# A nanobody against a DUF951 domain-containing protein

The target is a DUF951 domain-containing protein from Bacillota. Every structure and binding outcome here is computed, and none is measured.

Target sequence: MLLKRKKNKSGGENSMADFIRYHTGDTVQLKKAHPCGSDEWEVMRTGVDFIIICKGCGHRVMVPRPKFEKSVKKILQRAEKES

Starting nanobody: EVQLVESGGGLVQPGGSLRLSCAASGRTDIIDYMAWFRQAPGQEREFVAGIPWRGRYTLYADSVRGRFTNSRDNSKNTLYLQMNSLRAEDTAVYYCAADRRGTTGSVRDPSQYDYWGQGTLVTVSS

Here is the predicted structure of the unmutated complex.
Amino acid sequence: MLLKRKKNKSGGENSMADFIRYHTGDTVQLKKAHPCGSDEWEVMRTGVDFIIICKGCGHRVMVPRPKFEKSVKKILQRAEKES
Amino acid sequence: EVQLVESGGGLVQPGGSLRLSCAASGRTDIIDYMAWFRQAPGQEREFVAGIPWRGRYTLYADSVRGRFTNSRDNSKNTLYLQMNSLRAEDTAVYYCAADRRGTTGSVRDPSQYDYWGQGTLVTVSS
Repeated sequence: MLLKRKKNKSGGENSMADFIRYHTGDTVQLKKAHPCGSDEWEVMRTGVDFIIICKGCGHRVMVPRPKFEKSVKKILQRAEKES
Repeated sequence: EVQLVESGGGLVQPGGSLRLSCAASGRTDIIDYMAWFRQAPGQEREFVAGIPWRGRYTLYADSVRGRFTNSRDNSKNTLYLQMNSLRAEDTAVYYCAADRRGTTGSVRDPSQYDYWGQGTLVTVSS
């Protein structure tokens, strides 16, 4: 079992909270493409609301964390140079 | 309050290079995005290049892609624009701009930016 685990006993939200953390600088692919044709976005701000920027055209949106997490198809690249 | 100060402008021959600097000071913790704009006489202010304050992906205007390079030195709170292969049409006043955190919309739109420097003149002439 290679999963990192952070156990919570609250209802059905545990698996989402245990699974993925997003960081400023991460590149994600969303399930739906932006009208500019790109589906690649960079995370600009994390928290209860995310701000993400479309890499194709530079459009920025604010998305509540639960909606953002449901919209992600996959993480394409993690932010680097943490130290 | 955020203050932005550009420097590095000047007169250069076609094909030459310049490096612009934008030093940010004050409440820089509220900045989410920084960009370079330019304005030639009789024209509207035009997006040149931009980068998220904490990110790495630089978005370039098509007219400068491959010739200009944006970079940031976080230890100095300074944004740089390396301009190579300069042409007469690059002549303009270059402005550094920063938004306020929580801003949404297109980074190419100058109305999205709350803070502006005073500008630095770049003249490309024989």

Residues are numbered sequentially along each chain, not by an antibody scheme.

The starting design lies across several target strands and an adjoining loop. In CDR1, D32 forms a salt bridge with target R45, and Y33 rests on target M44 and I53. In CDR2, R56 and Y57 hydrogen-bond to target E42. CDR3 runs along target residues C57 to M62, pairing backbone to backbone through G105 and V107, while its D99 forms a salt bridge with target R60. Each trial mutates the best design so far, called the baseline.

## Along target residues 55 to 60

Trial 1 makes L59V and S106G, at binder positions that only graze the target around C57 and G58. The variant is predicted to perform worse than the baseline. G106 gains a backbone hydrogen bond to target R60 and binder R56 a salt bridge with target E80, but binder R108 loses its bond to the target C57 backbone. Glycine may loosen CDR3, though L59V could equally be responsible.

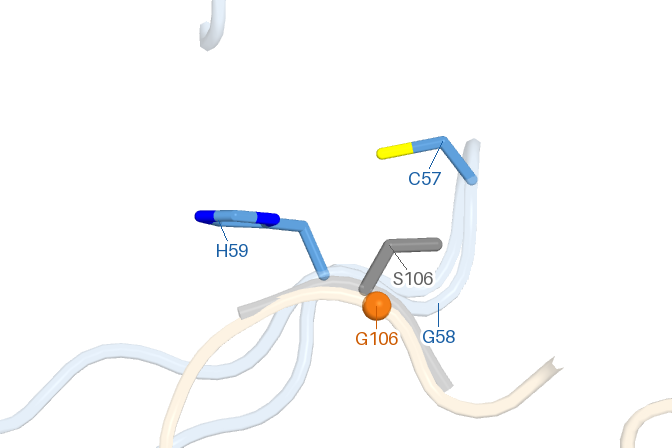
S106G beside target C57, G58 and H59, with the old side chain gray, the new one orange and target residues blue. Dashes in these pictures mark polar contacts in a single prediction; the description keeps to bonds found in a majority of the models.

Trial 2 brings G105R and V107E to the residues that pair with the backbones of target R60 and G58. A large loss in affinity is predicted, and the model finds no reliable binding mode. Arginine may crowd the pairing and repel target R60, while glutamate puts a charge where valine packed.

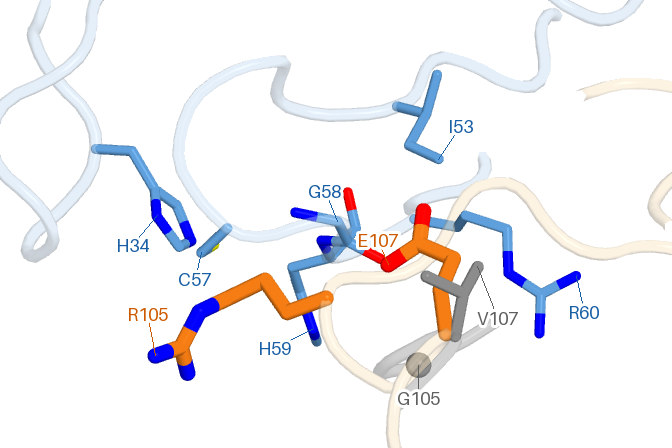
G105R and V107E, laid onto the baseline pose near target G58, H59 and R60.

## Target E42 and its surroundings

Trial 3 combines D32E, R54T, R56K and S106G. Binder D32 pairs with target R45, R54 brushes target T24, R56 bonds through backbone to target E42, and S106 skims target C57 to R60. The model expects binding to fall sharply and cannot place the nanobody with confidence. D32E and R56K both conserve charge, but the cause cannot be isolated.

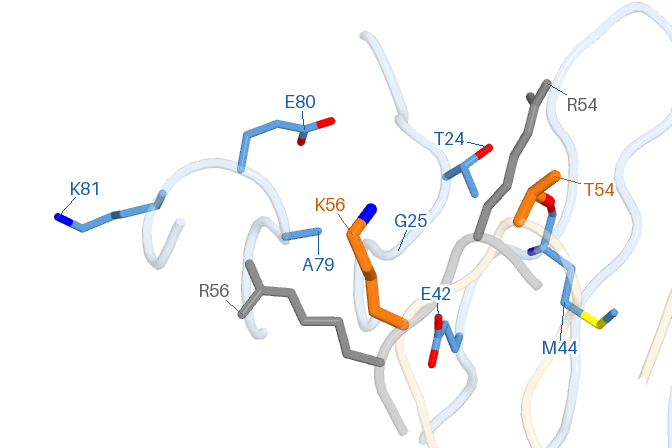
R56K and R54T near target T24, G25, E42 and E80.

Trial 4 makes R56I, Y57G, T104K and V107T. The old CDR2 residues bond to target E42, T104 lies on target V61 and M62, and V107 on target G58 and R60. Predicted binding strength shrinks greatly, and no dependable pose remains. Removing a ring from CDR2 while making CDR3 more polar may weaken both sides of the interface.

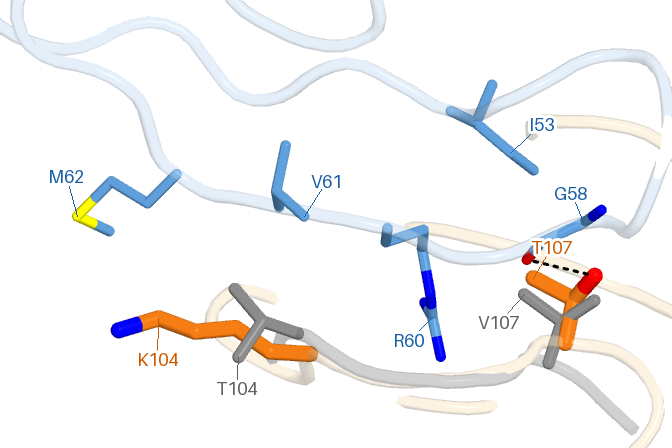
V107T and T104K beside target G58, R60, V61 and M62.

Trial 5 pairs Y57R with S106A. Y57 bonds to target E42 and both bonds to and packs against target K55, whereas S106 makes only glancing contact. These mutations greatly reduce predicted binding, leaving the placement uncertain. Arginine might suit target E42, but it probably fits poorly against the positive K55.

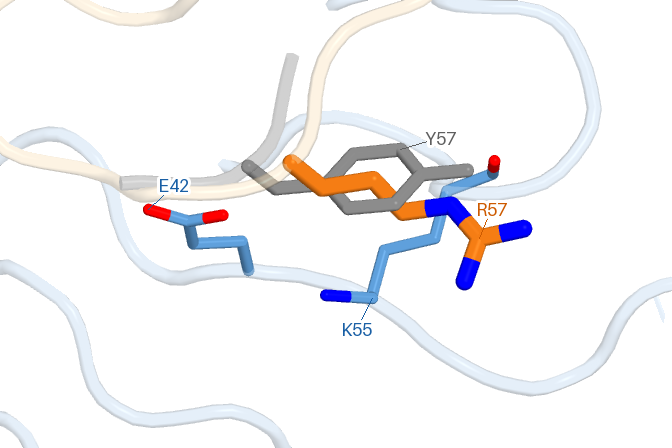
Y57R beside target E42 and K55.

Trial 6 makes D32S, P52T, R56S and Y57F. D32 pairs with target R45, P52 grazes target E42 and M44, R56 and Y57 bond to target E42, and Y57 also engages target K55. The variant is predicted to perform better, and all four mutations enter the baseline.

S32 gives up the salt bridge, and T52 makes little contact. S56 hydrogen-bonds to target E42, while F57 trades tyrosine's hydrogen bonds for packing on target E42, I53 and K55. A nonpolar ring plausibly suits the isoleucine and the hydrocarbon stems of the charged residues, though no mutation can be credited alone.

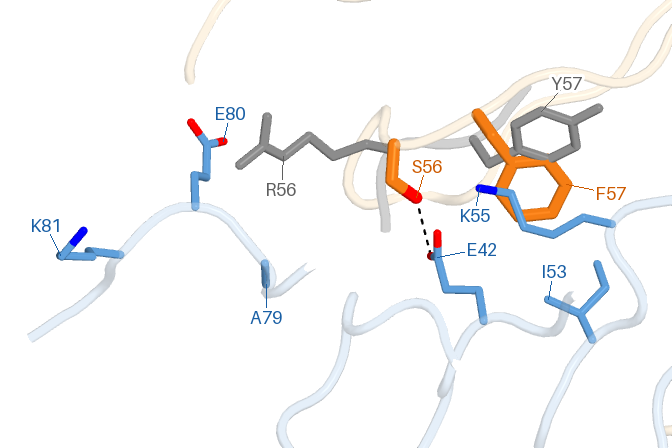
Y57F and R56S near target E42, I53 and K55.

## Across the strand surface

Trial 7 makes T52I and T104D, where T52 brushes target E42 and T104 packs on target V61. Affinity is predicted to drop far below the baseline. I52 packs on target E42 and M44, D104 bonds to the target M62 backbone, and other hydrogen bonds appear, but binder T103 loses its packing on target R60. Placing a carboxylate near nonpolar side chains may cost more than the new bonds return.

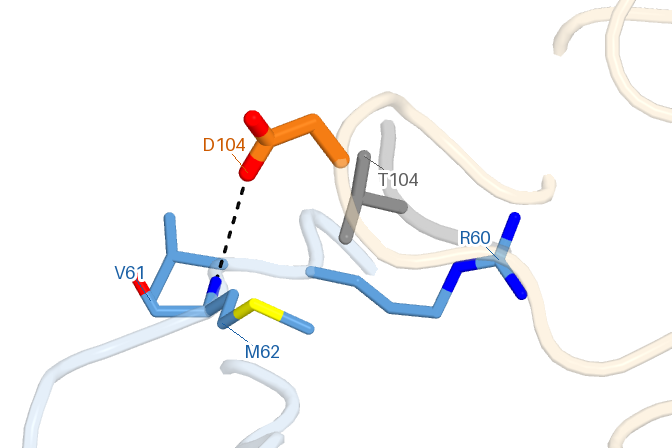
T104D beside target R60, V61 and M62.

Trial 8 combines S32G, Y33G, F57L and D99Y. S32 has little contact, Y33 covers target M44 and I53, F57 covers target E42, I53 and K55, and D99 pairs with target R60. The model expects binding to hold, and the baseline stays. G33 has no steady contact, but Y99 packs on target M44 and R60, perhaps compensating for the lost ring and salt bridge. L57 still packs on target I53 and K55, suggesting that an aliphatic side chain can serve there.

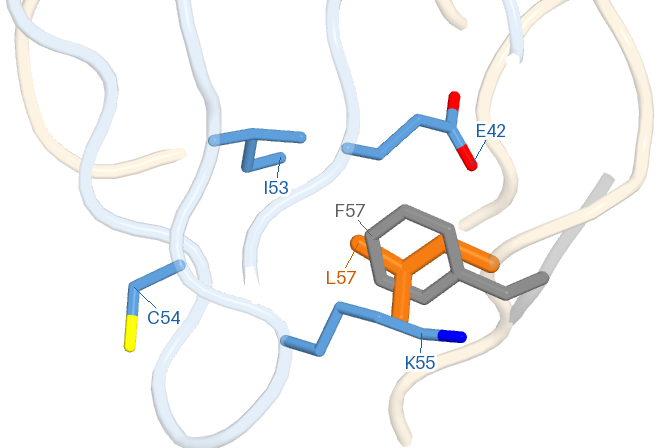
F57L beside target E42, I53 and K55.

Trial 9 makes F57S, G105P, S106D and R108L. F57 packs around target I53, G105 pairs with target R60, S106 skims target G58 and H59, and R108 bonds to the target C57 backbone. Predicted binding strength shrinks severely, with no trustworthy pose. Proline has no amide hydrogen and restricts the backbone, so it may disrupt the pairing, while serine offers little packing surface.

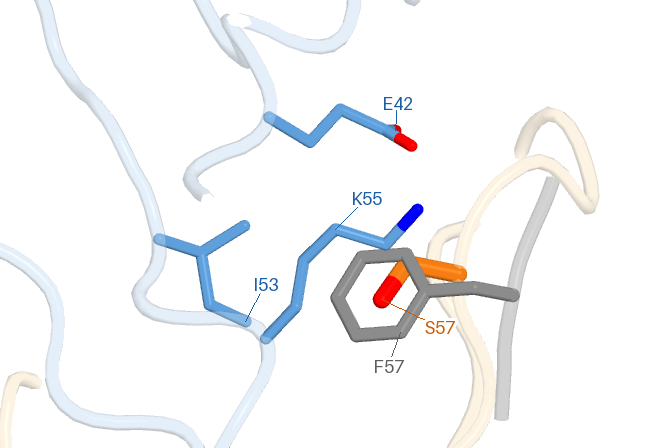
F57S, laid onto the baseline pose near target E42, I53 and K55.

Trial 10 makes R54I, S56E, F57M and G105S. R54 now rests on target T24 and G25, S56 bonds to target E42, F57 packs beside it, and G105 pairs with target R60. The set greatly reduces predicted binding, and the model settles on no pose. E56 may repel target E42, and even serine may be too large at binder position 105.

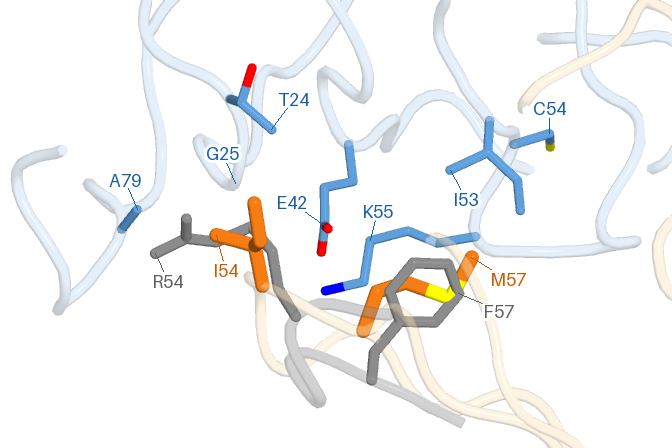
F57M and R54I near target T24, G25, E42, I53 and K55.

## The margins of CDR3 and CDR1

Trial 11 makes Q112A and D114N. Q112 only brushes target R60, and D114 has no steady target contact. The variant is predicted to perform better than the baseline, and both mutations are carried forward. The new residues are just as peripheral, so contacts do not explain the gain. A change in CDR3 conformation or overall charge is possible.

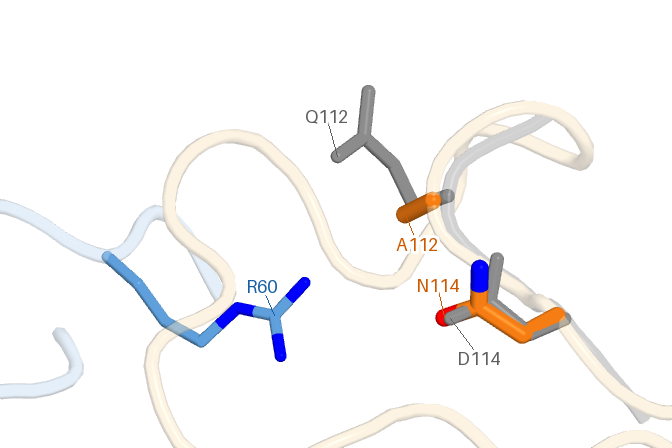
Q112A and D114N, shown with target R60.

Trial 12 introduces Y33R and G102Y. Y33 packs on target I53, and G102 lightly touches target R45 and I51. A large loss in affinity is predicted, with no convincing placement. Arginine brings charge to a nonpolar patch, and tyrosine may not fit where glycine sat.

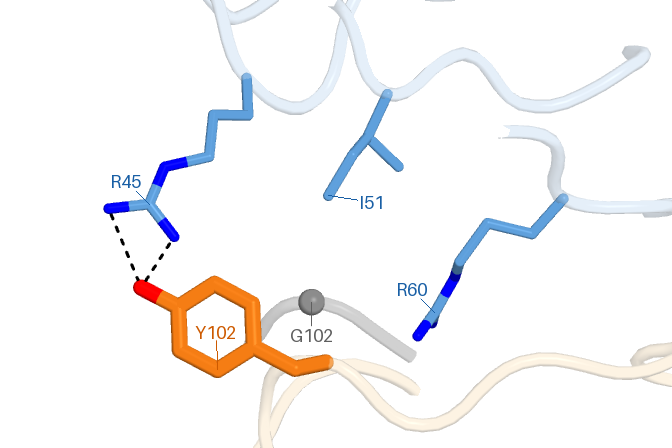
G102Y near target R45, I51 and R60.

Trial 13 makes S32P and R54N. S32 grazes target M44 and R60, while R54 packs on target T24 and G25. The model expects binding to fall steeply. P32 makes little contact, N54 only skims its former partners, and binder T103 loses its packing on target R60, although Y33 and T52 gain contacts. Asparagine may be too short to replace arginine, and proline may distort CDR1.

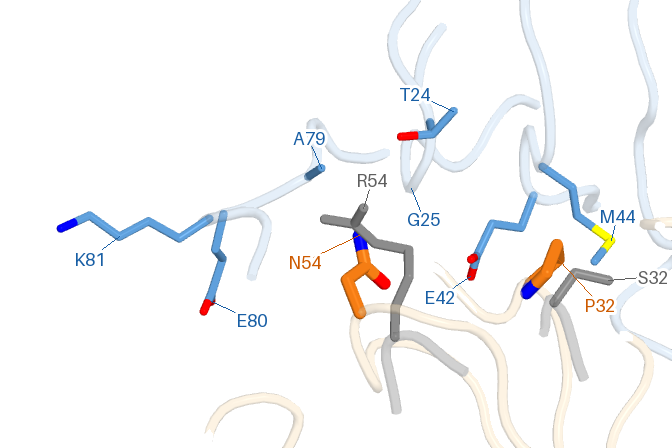
R54N and S32P near target T24, G25, E42 and M44.

## The target I53 patch and the R60 strand

Trial 14 restores the starting aspartate with S32D and adds F57H. S32 is marginal to the interface, while F57 packs on target E42, I53 and K55. Predicted binding strength shrinks. D32 does not recover its salt bridge. H57 keeps the packing and adds a backbone bond to target E42, but binder S56 loses its own bond there. The more polar ring may suit this patch less well, though S32D could contribute.

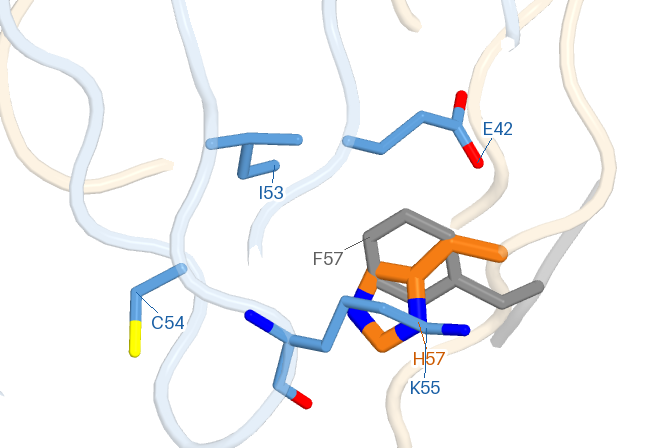
F57H beside target E42, I53 and K55.

Trial 15 makes T104W and S106N, where T104 packs on target V61 and S106 skims target G58 to R60. The pair greatly reduces predicted binding. W104 also reaches target M62 and N106 stays peripheral, while binder S56 and F57 lose their hold on target E42 and T52 engages it instead. Extra bulk in CDR3 may disturb how CDR2 sits.

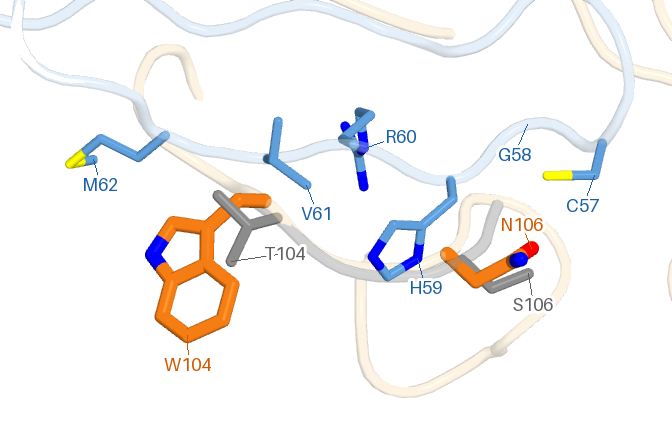
T104W and S106N along target C57 to M62.

Trial 16 makes G105R and V107M, at the residues paired with target R60 and G58. The variant is predicted to perform far worse than the baseline, and no reliable pose emerges. Position 107 stays nonpolar this time, which casts suspicion on G105R, shared with trial 2, without isolating it.

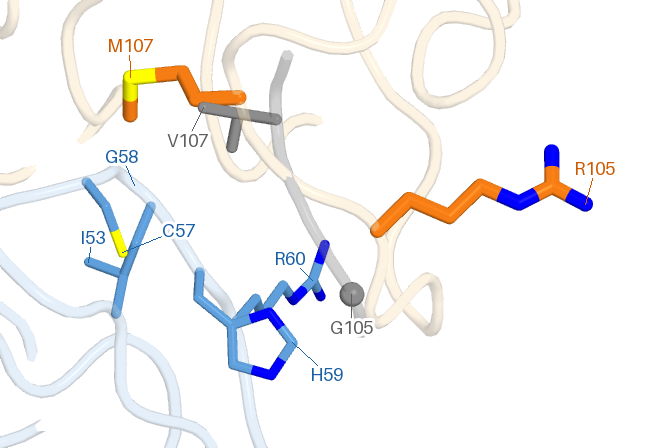
V107M and G105R near target I53, G58 and R60.

Trial 17 combines S32F, F57Q, G102H and T103D. S32 and G102 make faint contacts, F57 covers target E42, I53 and K55, and T103 packs on target R60. A large loss in affinity is predicted. F32 stays marginal and H102 packs on target R45, but Q57 no longer covers target I53 and binder S56 loses its bond to target E42. D103 forms no salt bridge with target R60, so lost packing is a plausible cause.

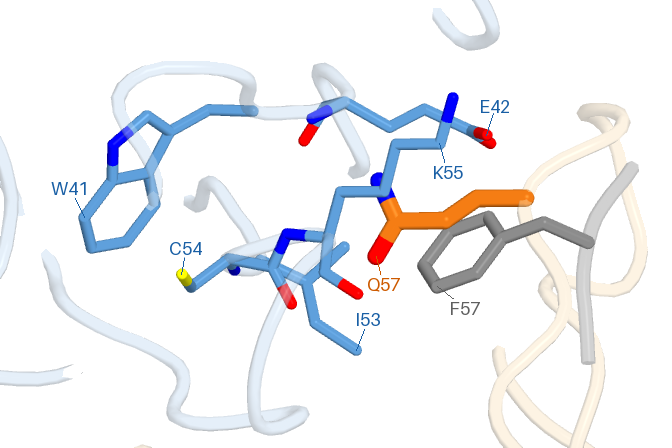
F57Q beside target E42, I53 and K55.

Trial 18 makes G102L and T103R, where G102 grazes target R45 and I51 and T103 packs on target R60. The model expects binding to fall sharply. L102 packs on target R45 and I51, but R103 hardly meets target R60 and the pose shifts. Added bulk and repulsion between arginines could both displace the loop.

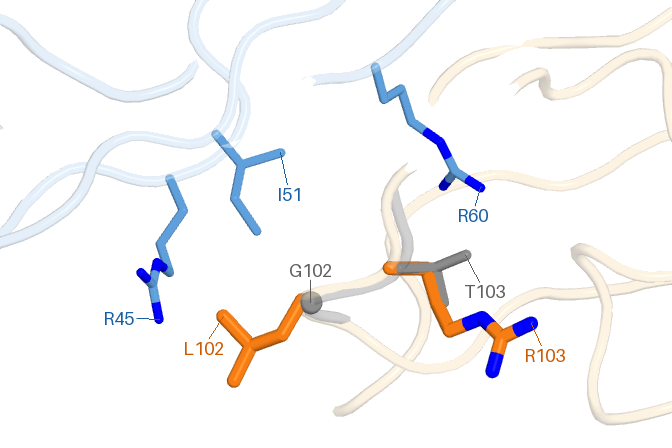
G102L and T103R near target R45, I51 and R60.

Trial 19 makes Y33R, F57M, T103I and T104V. Y33 and F57 share target I53, while the threonines pack on target R60 and V61. Predicted binding strength shrinks greatly, and the placement becomes uncertain. Y33R recurs from trial 12 and is a plausible culprit, although losing the F57 ring or the threonine hydroxyls may also matter.

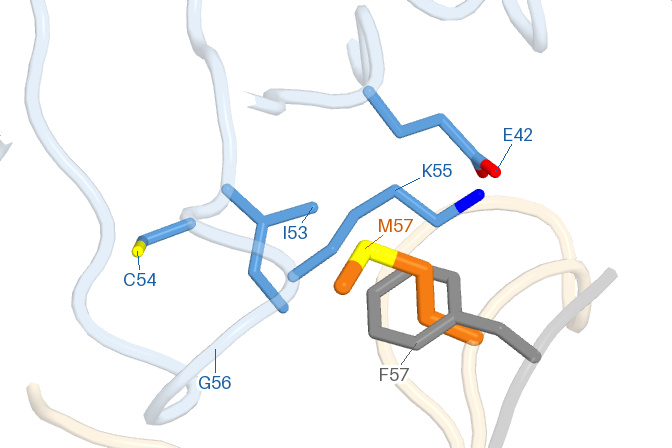
F57M, laid onto the baseline pose near target E42, I53 and K55.

## What the target wants from a binder

The best design is that of trial 11, carrying D32S, P52T, R56S, Y57F, Q112A and D114N. It is predicted to bind far better than the start, with moderate confidence in its modelled interface.

Final nanobody: EVQLVESGGGLVQPGGSLRLSCAASGRTDIISYMAWFRQAPGQEREFVAGITWRGSFTLYADSVRGRFTNSRDNSKNTLYLQMNSLRAEDTAVYYCAADRRGTTGSVRDPSAYNYWGQGTLVTVSS

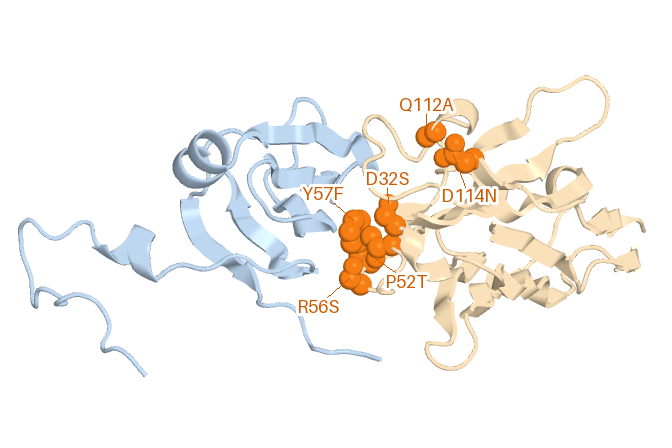
The final complex, with the target pale blue, the binder pale orange and side chains that differ from the start as orange spheres.

Because mutations always came in groups, preferences at single positions are inferences. The predictions favor a CDR3 that pairs with the backbones of target G58 and R60 through G105 and V107. Around that pairing, they favor compact threonines at binder positions 103 and 104, glycine at 102, serine at 106 and R108 bonded to the target C57 backbone.

In CDR2, they favor a nonpolar side chain at 57 over target I53 and K55, with phenylalanine preferred and leucine tolerated in one combination. A small hydrogen-bond donor at 56 suits target E42, and the long R54 reaches target T24 and G25. Binder Y33 on target I53 and D99 against target R60 complete the interface, though both could be replaced in the variant that put tyrosine at 99. The starting salt bridge to target R45 appears dispensable.

The predictions argue against any side chain at binder position 105, bulk or charge at 102 to 104, arginine at 33, and small, polar or charged residues at 57. Added contacts alone are a poor guide, since several variants gain them and are still predicted to bind much more weakly.